# An antibody Fv against an archaeal KEOPS subunit

A tyrosine stands out from a helix on this archaeal subunit of the KEOPS complex, with a phenylalanine one turn away and charged residues alongside. The binder facing it is an antibody Fv. All structures and effects on binding described here come from computation, not experiment.

Target: MFQCVIKIKNENAREILKSLEIENRGYVDSRLEGEYLIFEIKSNNFKSFYRTVDDLMNALSLAVNIMKE

Starting Fv: VH: QVQLVESGGGVVQPGGSLRLSCAASGFTFSSYEMHWVRQVPGKGLEWVAIISHDSRVIYYADSVQGRFTISRDNSKKTLFLRMNSLRAEDTAVYYCAKDHGGEFFFEYWGQGTLVTVSS VL: DIQMTQSPSTLSASVGDRVTITCRASQGVDNDLAWYQQKPGKAPKLLIYKNTYLQSGVPSRFSGSGSGTEFTLTITSLQPEDFATYYCQQTESGITFGQGTKVEIK

Co-folded model of the target and the binder:
């Protein structure tokens, strides 16, 4: 089992999470705790796990940058 | 044409450190995952580490976790492996390898650099 | 991790022969399998990826087949330059290689 937890503090956390919910990410659980976004990624397959984490990091980076406008 | 050229190998005592470098050319280095793979005499090939195109996602084989650090400098098209707390079982030829489209197949390999850990 | 076992360990053949090398996985690896050729003193070279896809620049006499836990690399007409050691590799769960098959020219 490969596991990762990503925790991000952002004032636009709800909007960022909402923008990502329309993506089909079968290995990712997400939640809000105040201004914190929390993602838990779990997979038994290393390639799928790596790809999921990398795709999420790219999507988060884009979403955070867009919200700064 | 794709070229990968490793350097920095040598003889080091147990507990010592080395830094390997891999100079890349002939492809857009900053677009691809890169790996280190080693070939241990008498034991064959062993995957060592992966680094994503932007260095945000990094994973290691259990045998080197906590001792080795993979990194890259995209502006210089260079991949690195810093090896600390070296052991006899780390003796191998170390290859820099380009990932095949995120599929974890090794499309191109360098010529390798030999690391020998001995007293 | 998935263990990869190759057979035979060494194979002797003549130029023009059809050669087969078998790779057996300890559990299913889907199409996440590759074959590499390695000549003495040189790095491995990718031949086949995703079980059946020929890497660019690799002669068509090389082919991959199989499914589930058993996979085969075939050379349909062995050439003098095909003297080498061949490795299979899976990436379904972790990244692991077979121990190698040395092909010797009679």
């Amino acid at each position: 089992m490969f596991q990762c937890v990503i925790k991000i503090k952002n004032e636009n956390a709800r909007e960022i999470l909402k923008s990502l919910e329309i993506e089909n990410r079968g290995y990712v659980d997400s939640r809000l705790e105040g201004e914190y976004l929390i993602f838990e990624i779990k997979s038994n397959n290393f390639k799928s796990f790596y790809r999921t984490v990398d795709d999420l990091m790219n999507a988060l980076s884009l979403a955070v940058n867009i919200m700064k406008e | 044409q794709v070229q990968l050229v490793e350097s920095g190998g040598g003889v080091v005592q147990p507990g010592g450190s080395l830094r390997l470098s891999c100079a890349a050319s002939g492809f857009t280095f900053s677009s691809y995952e890169m790996h280190w793979v080693r070939q241990v005499p008498g034991k064959g090939l062993e995957w060592v580490a992966i680094i994503s195109h932007d260095s945000r996602v990094i994973y290691y084989a259990d045998s080197v976790q906590g001792r080795f650090t993979i990194s890259r400098d995209n502006s210089k098209k260079t991949l690195f492996l810093r090896m600390n707390s070296l052991r006899a079982e780390d003796t191998a030829v170390y290859y820099c390898a380009k990932d095949h489209g995120g599929e974890f197949f090794f499309e191109y390999w360098g010529q390798g650099t030999l690391v020998t850990v001995s007293s | 991790d998935i263990q990869m076992t190759q057979s035979p360990s060494t194979l002797s053949a003549s130029v023009g022969d059809r050669v087969t090398i078998t790779c057996r996985a300890s559990q299913g690896v889907d199409n996440d399998l590759a074959w590499y050729q390695q000549k003495p003193g040189k790095a491995p070279k990718l031949l086949i990826y995703k079980n059946t896809y020929l890497q660019s620049g690799v002669p068509s006499r090389f082919s991959g087949s199989g499914s589930g836990t058993e996979f085969t690399l075939t050379i349909t007409s062995l050439q003098p330059e095909d003297f080498a050691t061949y490795y299979c590799q899976q990436t379904e769960s972790g990244i692991t290689f077979g121990q190698g098959t040395k092909v010797e020219i009679k």

Numbering runs sequentially along each chain and follows no antibody scheme. The tyrosine is target Y50 and the phenylalanine target F46, with K47, R51 and D54 nearby. Each step modifies the baseline, the best design up to that point.

## Step 1: light-chain D32→N

Light-chain D32, in CDR-L1, forms a salt bridge with target K47. Changing it to asparagine seems to do little to predicted binding. The amide hydrogen-bonds to K47, and light-chain T91 now packs against that lysine, which may make up for the lost charge. The baseline keeps aspartate.

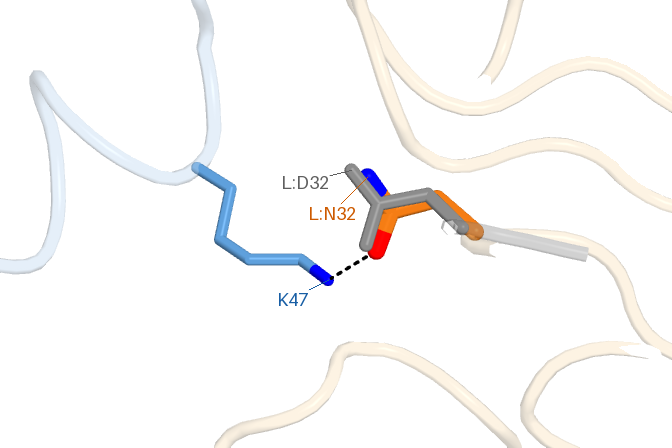
Light-chain D32→N beside target K47, with the old side chain gray, the new one orange and the target blue. Only one of the repeated predictions is pictured each time, with dashes for its possible hydrogen bonds; the text follows the consensus of the predictions, so the two can differ.

## Step 2: heavy-chain V57→M

Heavy-chain V57, in CDR-H2, rests on target Y50, V53 and D54. With methionine here, the Fv is predicted to grip about as well as before. It touches the same residues, so its extra length apparently finds nothing useful. Valine stays.

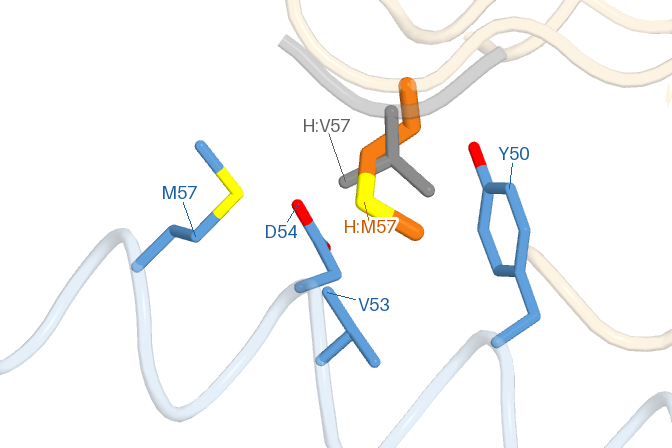
Heavy-chain V57→M with target Y50, V53, D54 and M57.

## Step 3: heavy-chain V57→W + Y59→W

Next to heavy-chain V57, Y59 lies against target F46, F49 and Y50. With tryptophan at both positions, predicted binding deteriorates relative to the baseline. No reliable pose emerges. Two indoles may crowd the helix, though neither can be blamed individually, and both are dropped.

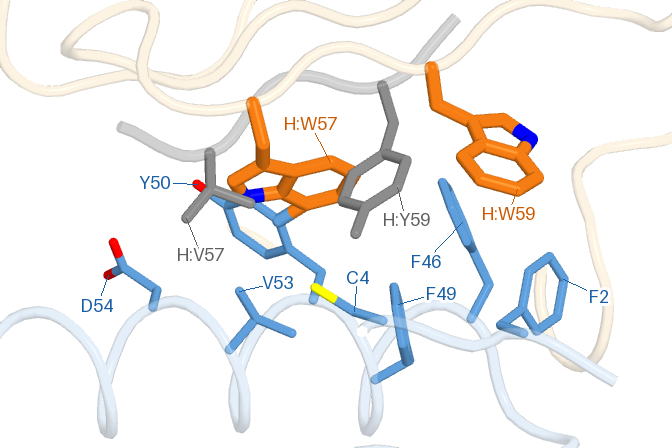
Heavy-chain V57→W + Y59→W with target residues including F46, F49, Y50 and V53.

## Step 4: heavy-chain F104→L

Heavy-chain F104, in CDR-H3, packs against target F46, K47 and Y50. Substituting leucine seems to hurt predicted binding on this baseline. Leucine is hydrophobic too, but smaller and branched, and the model is too uncertain to show why it fares worse here. The baseline is unchanged.

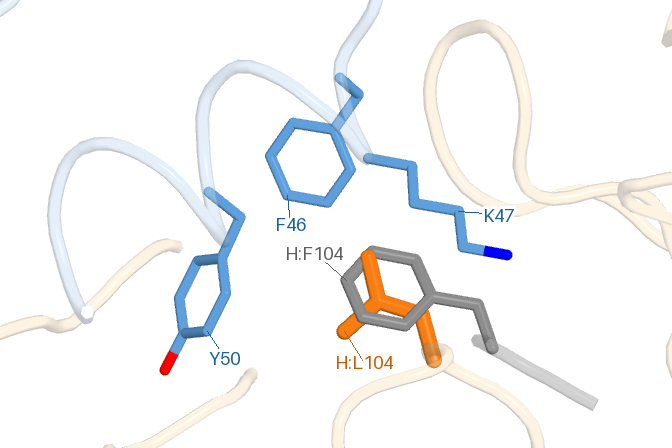
Heavy-chain F104→L with target F46, K47 and Y50.

## Step 5: heavy-chain I50→R + Y59→S

In CDR-H2, heavy-chain I50 contacts target Y50, while heavy-chain Y59 covers F46, F49 and Y50 of the target. With arginine and serine in their places, the predicted grip weakens. The Fv's placement becomes uncertain. Adding a charge and removing a ring could each spoil this aromatic patch, and the pair is discarded.

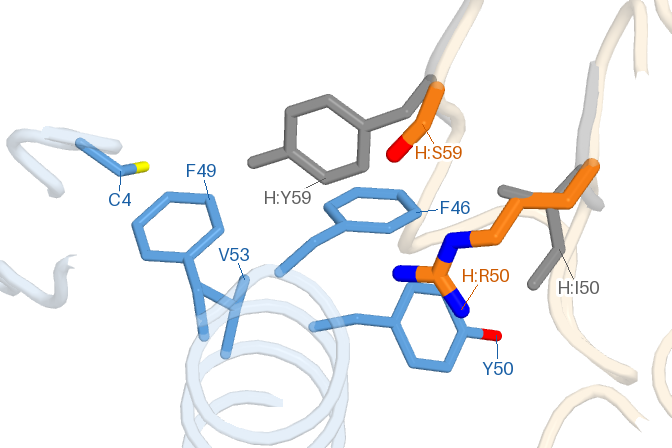
Heavy-chain I50→R + Y59→S, overlaid on the earlier pose, near target F46, F49, Y50 and V53.

## Step 6: heavy-chain F104→H

Here histidine replaces the heavy-chain phenylalanine that sits against target F46, K47 and Y50. Relative to the baseline, modelled binding declines. There is no dependable geometry to inspect, but a polar imidazole is plausibly a poor partner for the two target rings. It is not retained.

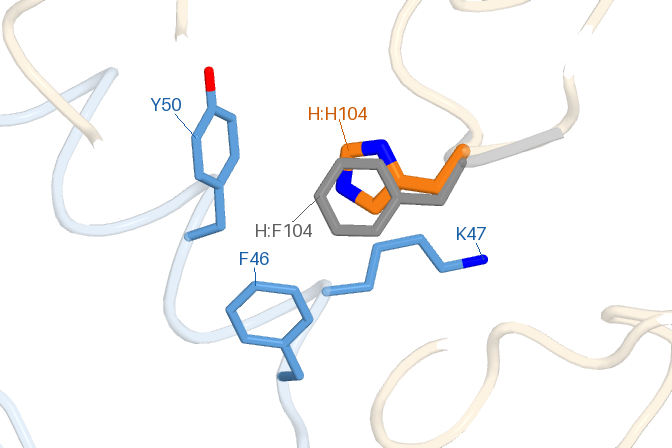
Heavy-chain F104→H, overlaid on the earlier pose, with target F46, K47 and Y50.

## Step 7: heavy-chain I51→K

Heavy-chain I51, in CDR-H2, only grazes target Y50. The change to lysine seems to harm predicted binding. The complex is poorly defined, and so slight a contact does not explain the loss. This position usually points into the antibody domain, where a charge could unsettle the loop. Isoleucine remains.

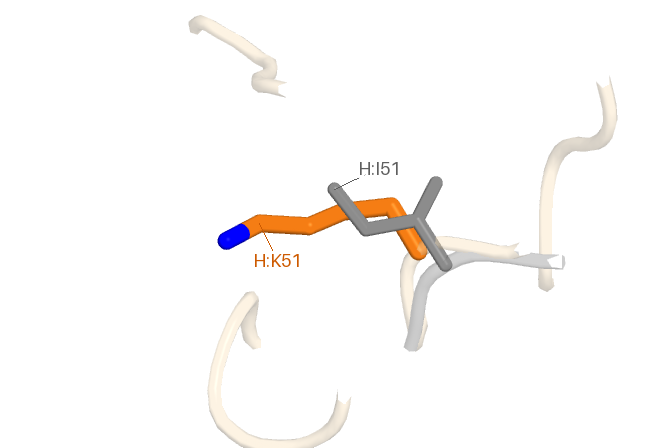
Heavy-chain I51→K, with no target residue close enough to draw.

## Step 8: heavy-chain E33→P

Heavy-chain E33, in CDR-H1, packs against target Y50 and forms a salt bridge with R51, but also lies near the like-charged target D54. With proline here, the Fv is predicted to grip better.

Proline hardly reaches Y50, and heavy-chain E103 takes over the salt bridge to R51. The likely benefit is relief from repulsion by target D54 while the arginine still has a partner. This becomes the baseline.

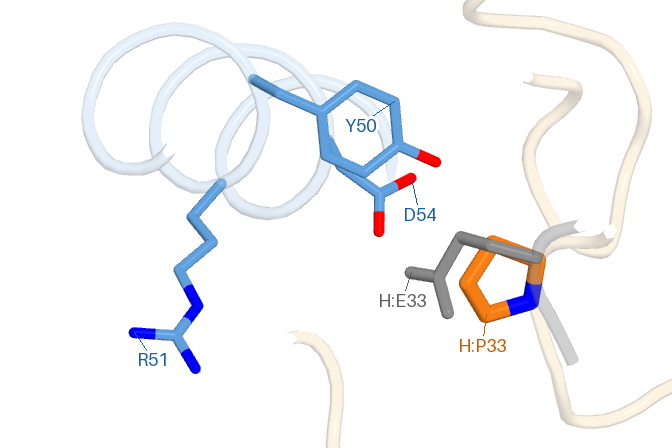
Heavy-chain E33→P with target Y50, R51 and D54.

## Step 9: heavy-chain G102→W + E103→V

In CDR-H3, heavy-chain G102 makes a backbone hydrogen bond with target R51, and E103 pairs with target K47 and R51. With tryptophan and valine respectively, predicted binding falls far below the baseline. No convincing pose is found. Lost glycine flexibility, added bulk and removal of the acid could all contribute. Neither substitution is kept.

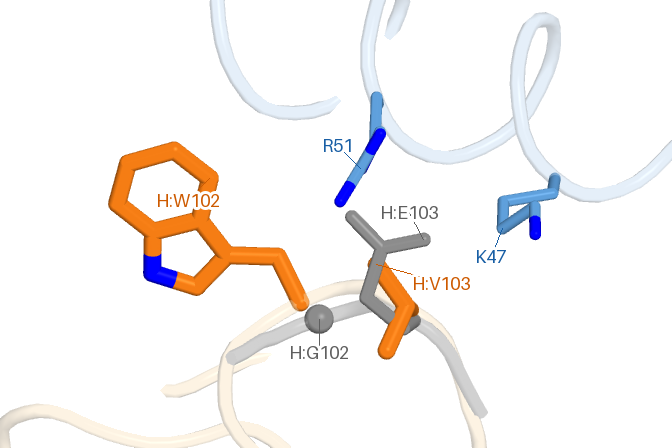
Heavy-chain G102→W + E103→V, overlaid on the earlier pose, with target K47 and R51.

## Step 10: heavy-chain D54→E

Heavy-chain D54, in CDR-H2, sits close to another acid, which happens to be D54 of the target. Lengthening it to glutamate seems to hurt predicted binding. The model leaves the arrangement unresolved, but the longer side chain might bring the negative charges closer or disturb the turn. Aspartate stays.

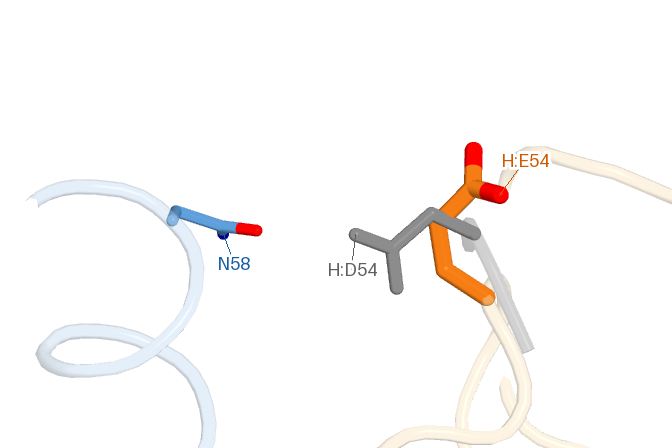
Heavy-chain D54→E near target N58.

## Step 11: light-chain E92→Y + G94→Y

In CDR-L3, light-chain E92 hydrogen-bonds to target N45 through backbone and side chain, while G94 just brushes target F46. With tyrosine at both positions, the predicted grip improves.

Light-chain Y92 packs against the target's loop residues N44 and N45 and makes a backbone-to-backbone hydrogen bond with F46. Light-chain Y94 lies against F46 and F2, a target strand residue. The pair probably helps by covering more surface around F46, and both enter the baseline.

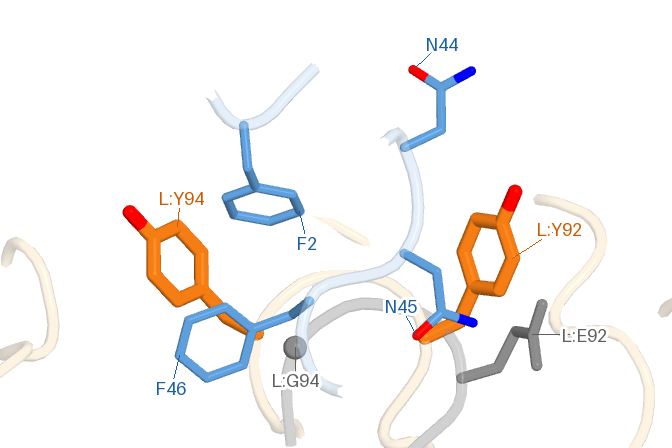
Light-chain E92→Y + G94→Y with target F2, N44, N45 and F46.

## Step 12: light-chain Y92→M + Y94→R

Methionine now replaces the light-chain tyrosine on target N44 and N45, and arginine replaces the one on F2 and F46. Relative to the baseline, predicted binding deteriorates. Light-chain M92 preserves the backbone bond but not the asparagine packing, and R94 touches F2 but loses F46. Either loss could be responsible, and both tyrosines stay.

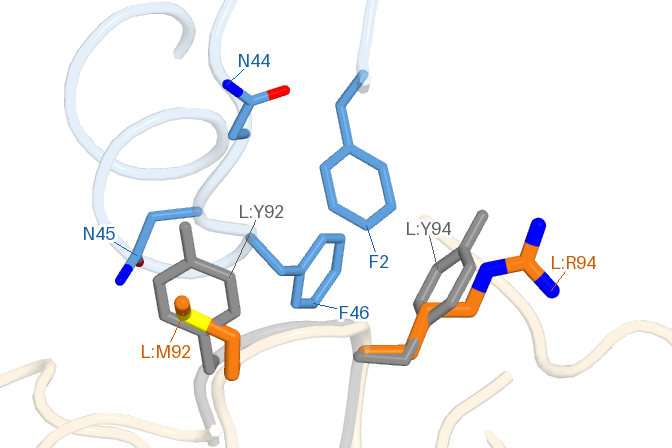
Light-chain Y92→M + Y94→R with target F2, N44, N45 and F46.

## Step 13: heavy-chain F104→G

Glycine removes the heavy-chain side chain that meets target F46, K47 and Y50. This seems to hurt predicted binding severely. No pose can be trusted, but the substitution probably leaves a cavity beside the target's rings and loosens CDR-H3. The baseline stands.

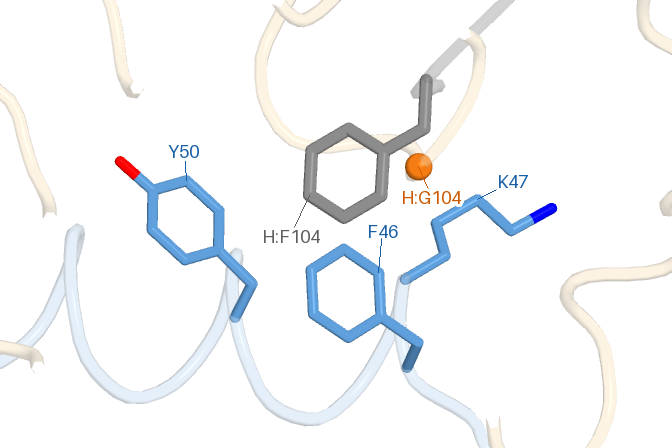
Heavy-chain F104→G with target F46, K47 and Y50.

## Step 14: light-chain Y92→T

Light-chain Y92 packs on target N44 and N45 and shares a backbone bond with F46. With threonine here, the Fv is predicted to grip about the same.

The packing disappears, the backbone bond survives, and heavy-chain H53 gains a hydrogen bond to target N58. The ring at light-chain 92 thus looks dispensable, which suggests, without proving, that position 94 matters more in steps 11 and 12. The baseline retains tyrosine.

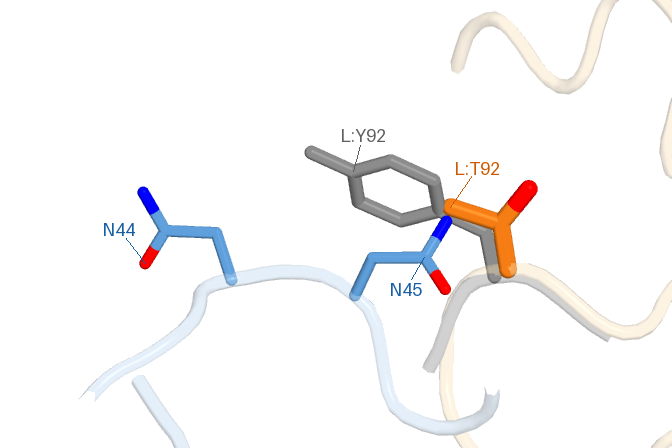
Light-chain Y92→T with target N44 and N45.

## Step 15: heavy-chain F104→L

Heavy-chain F104 still contacts target F46, K47 and Y50, and leucine replaces it as in step 4, now alongside heavy-chain P33 and light-chain Y92 and Y94. Relative to this baseline, predicted binding improves greatly.

Leucine packs against F46 and Y50 but no longer K47. Heavy-chain S52 and V57 gain backbone hydrogen bonds to target Y50, and heavy-chain H53 bonds to target N58, while heavy-chain E103 loses its salt bridge to R51.

The smaller side chain may let CDR-H2 settle closer to the helix once the earlier substitutions are in place. Which of them permits the reversal from step 4 is unknown. Leucine is carried forward.

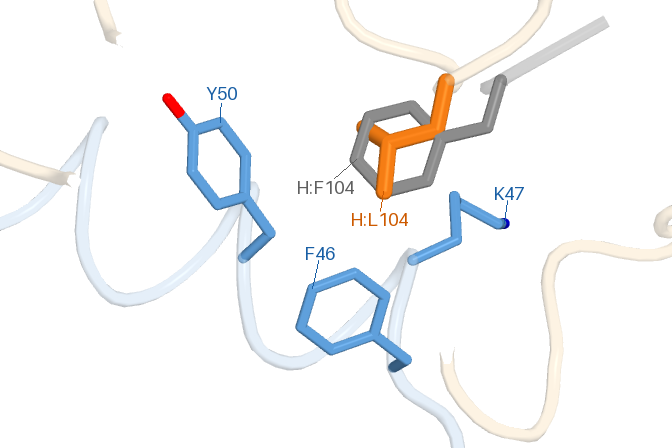
Heavy-chain F104→L with target F46, K47 and Y50.

## The resulting complex

The best design overall combines heavy-chain E33→P + F104→L with light-chain E92→Y + G94→Y. Its modelled interface is well defined, and it is predicted to bind far better than the starting Fv.

Final Fv: VH: QVQLVESGGGVVQPGGSLRLSCAASGFTFSSYPMHWVRQVPGKGLEWVAIISHDSRVIYYADSVQGRFTISRDNSKKTLFLRMNSLRAEDTAVYYCAKDHGGELFFEYWGQGTLVTVSS VL: DIQMTQSPSTLSASVGDRVTITCRASQGVDNDLAWYQQKPGKAPKLLIYKNTYLQSGVPSRFSGSGSGTEFTLTITSLQPEDFATYYCQQTYSYITFGQGTKVEIK

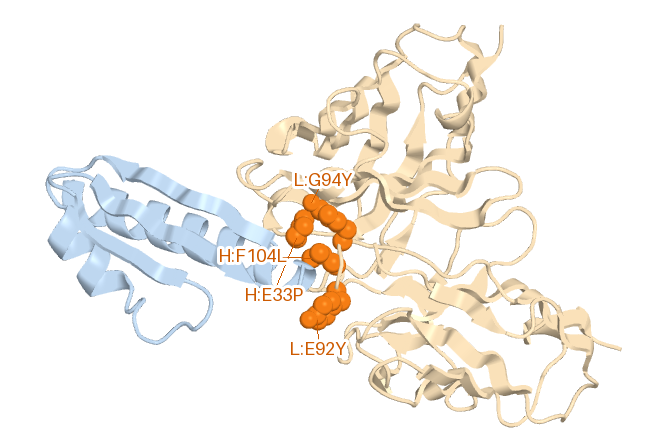
The whole final complex, with the target pale blue, the Fv pale orange and side chains that differ from the start as orange spheres.

## What this target wants

The predictions favor hydrophobic and aromatic side chains around target F46 and Y50. Heavy-chain W47 and light-chain Y94 and I95 cover F46, heavy-chain I50 and V57 cover Y50, and heavy-chain Y59 and L104 touch both. Heavy-chain 57 also accepts methionine. Heavy-chain 104 appears to need a nonpolar side chain whose best size depends on the rest of the Fv.

Around this core, the models favor polar partners. Light-chain 32 meets target K47 with either an acid or an amide, and light-chain 92 bonds to F46 through its backbone with tyrosine or threonine alike. Heavy-chain G101 makes a backbone bond with target R51, while heavy-chain H53 and R56 bond to target N58 and S61.

The predictions disfavor glutamate near target D54, at heavy-chain 33 or 54, as well as lysine at heavy-chain 51 and histidine or glycine at heavy-chain 104. Among paired heavy-chain changes, they argue against tryptophans at 57 and 59, arginine and serine at 50 and 59, and tryptophan and valine at 102 and 103. Light-chain methionine and arginine at 92 and 94 also fare poorly together. These preferences depend on context, so a conservative substitution rejected early can deserve another look once the interface has changed.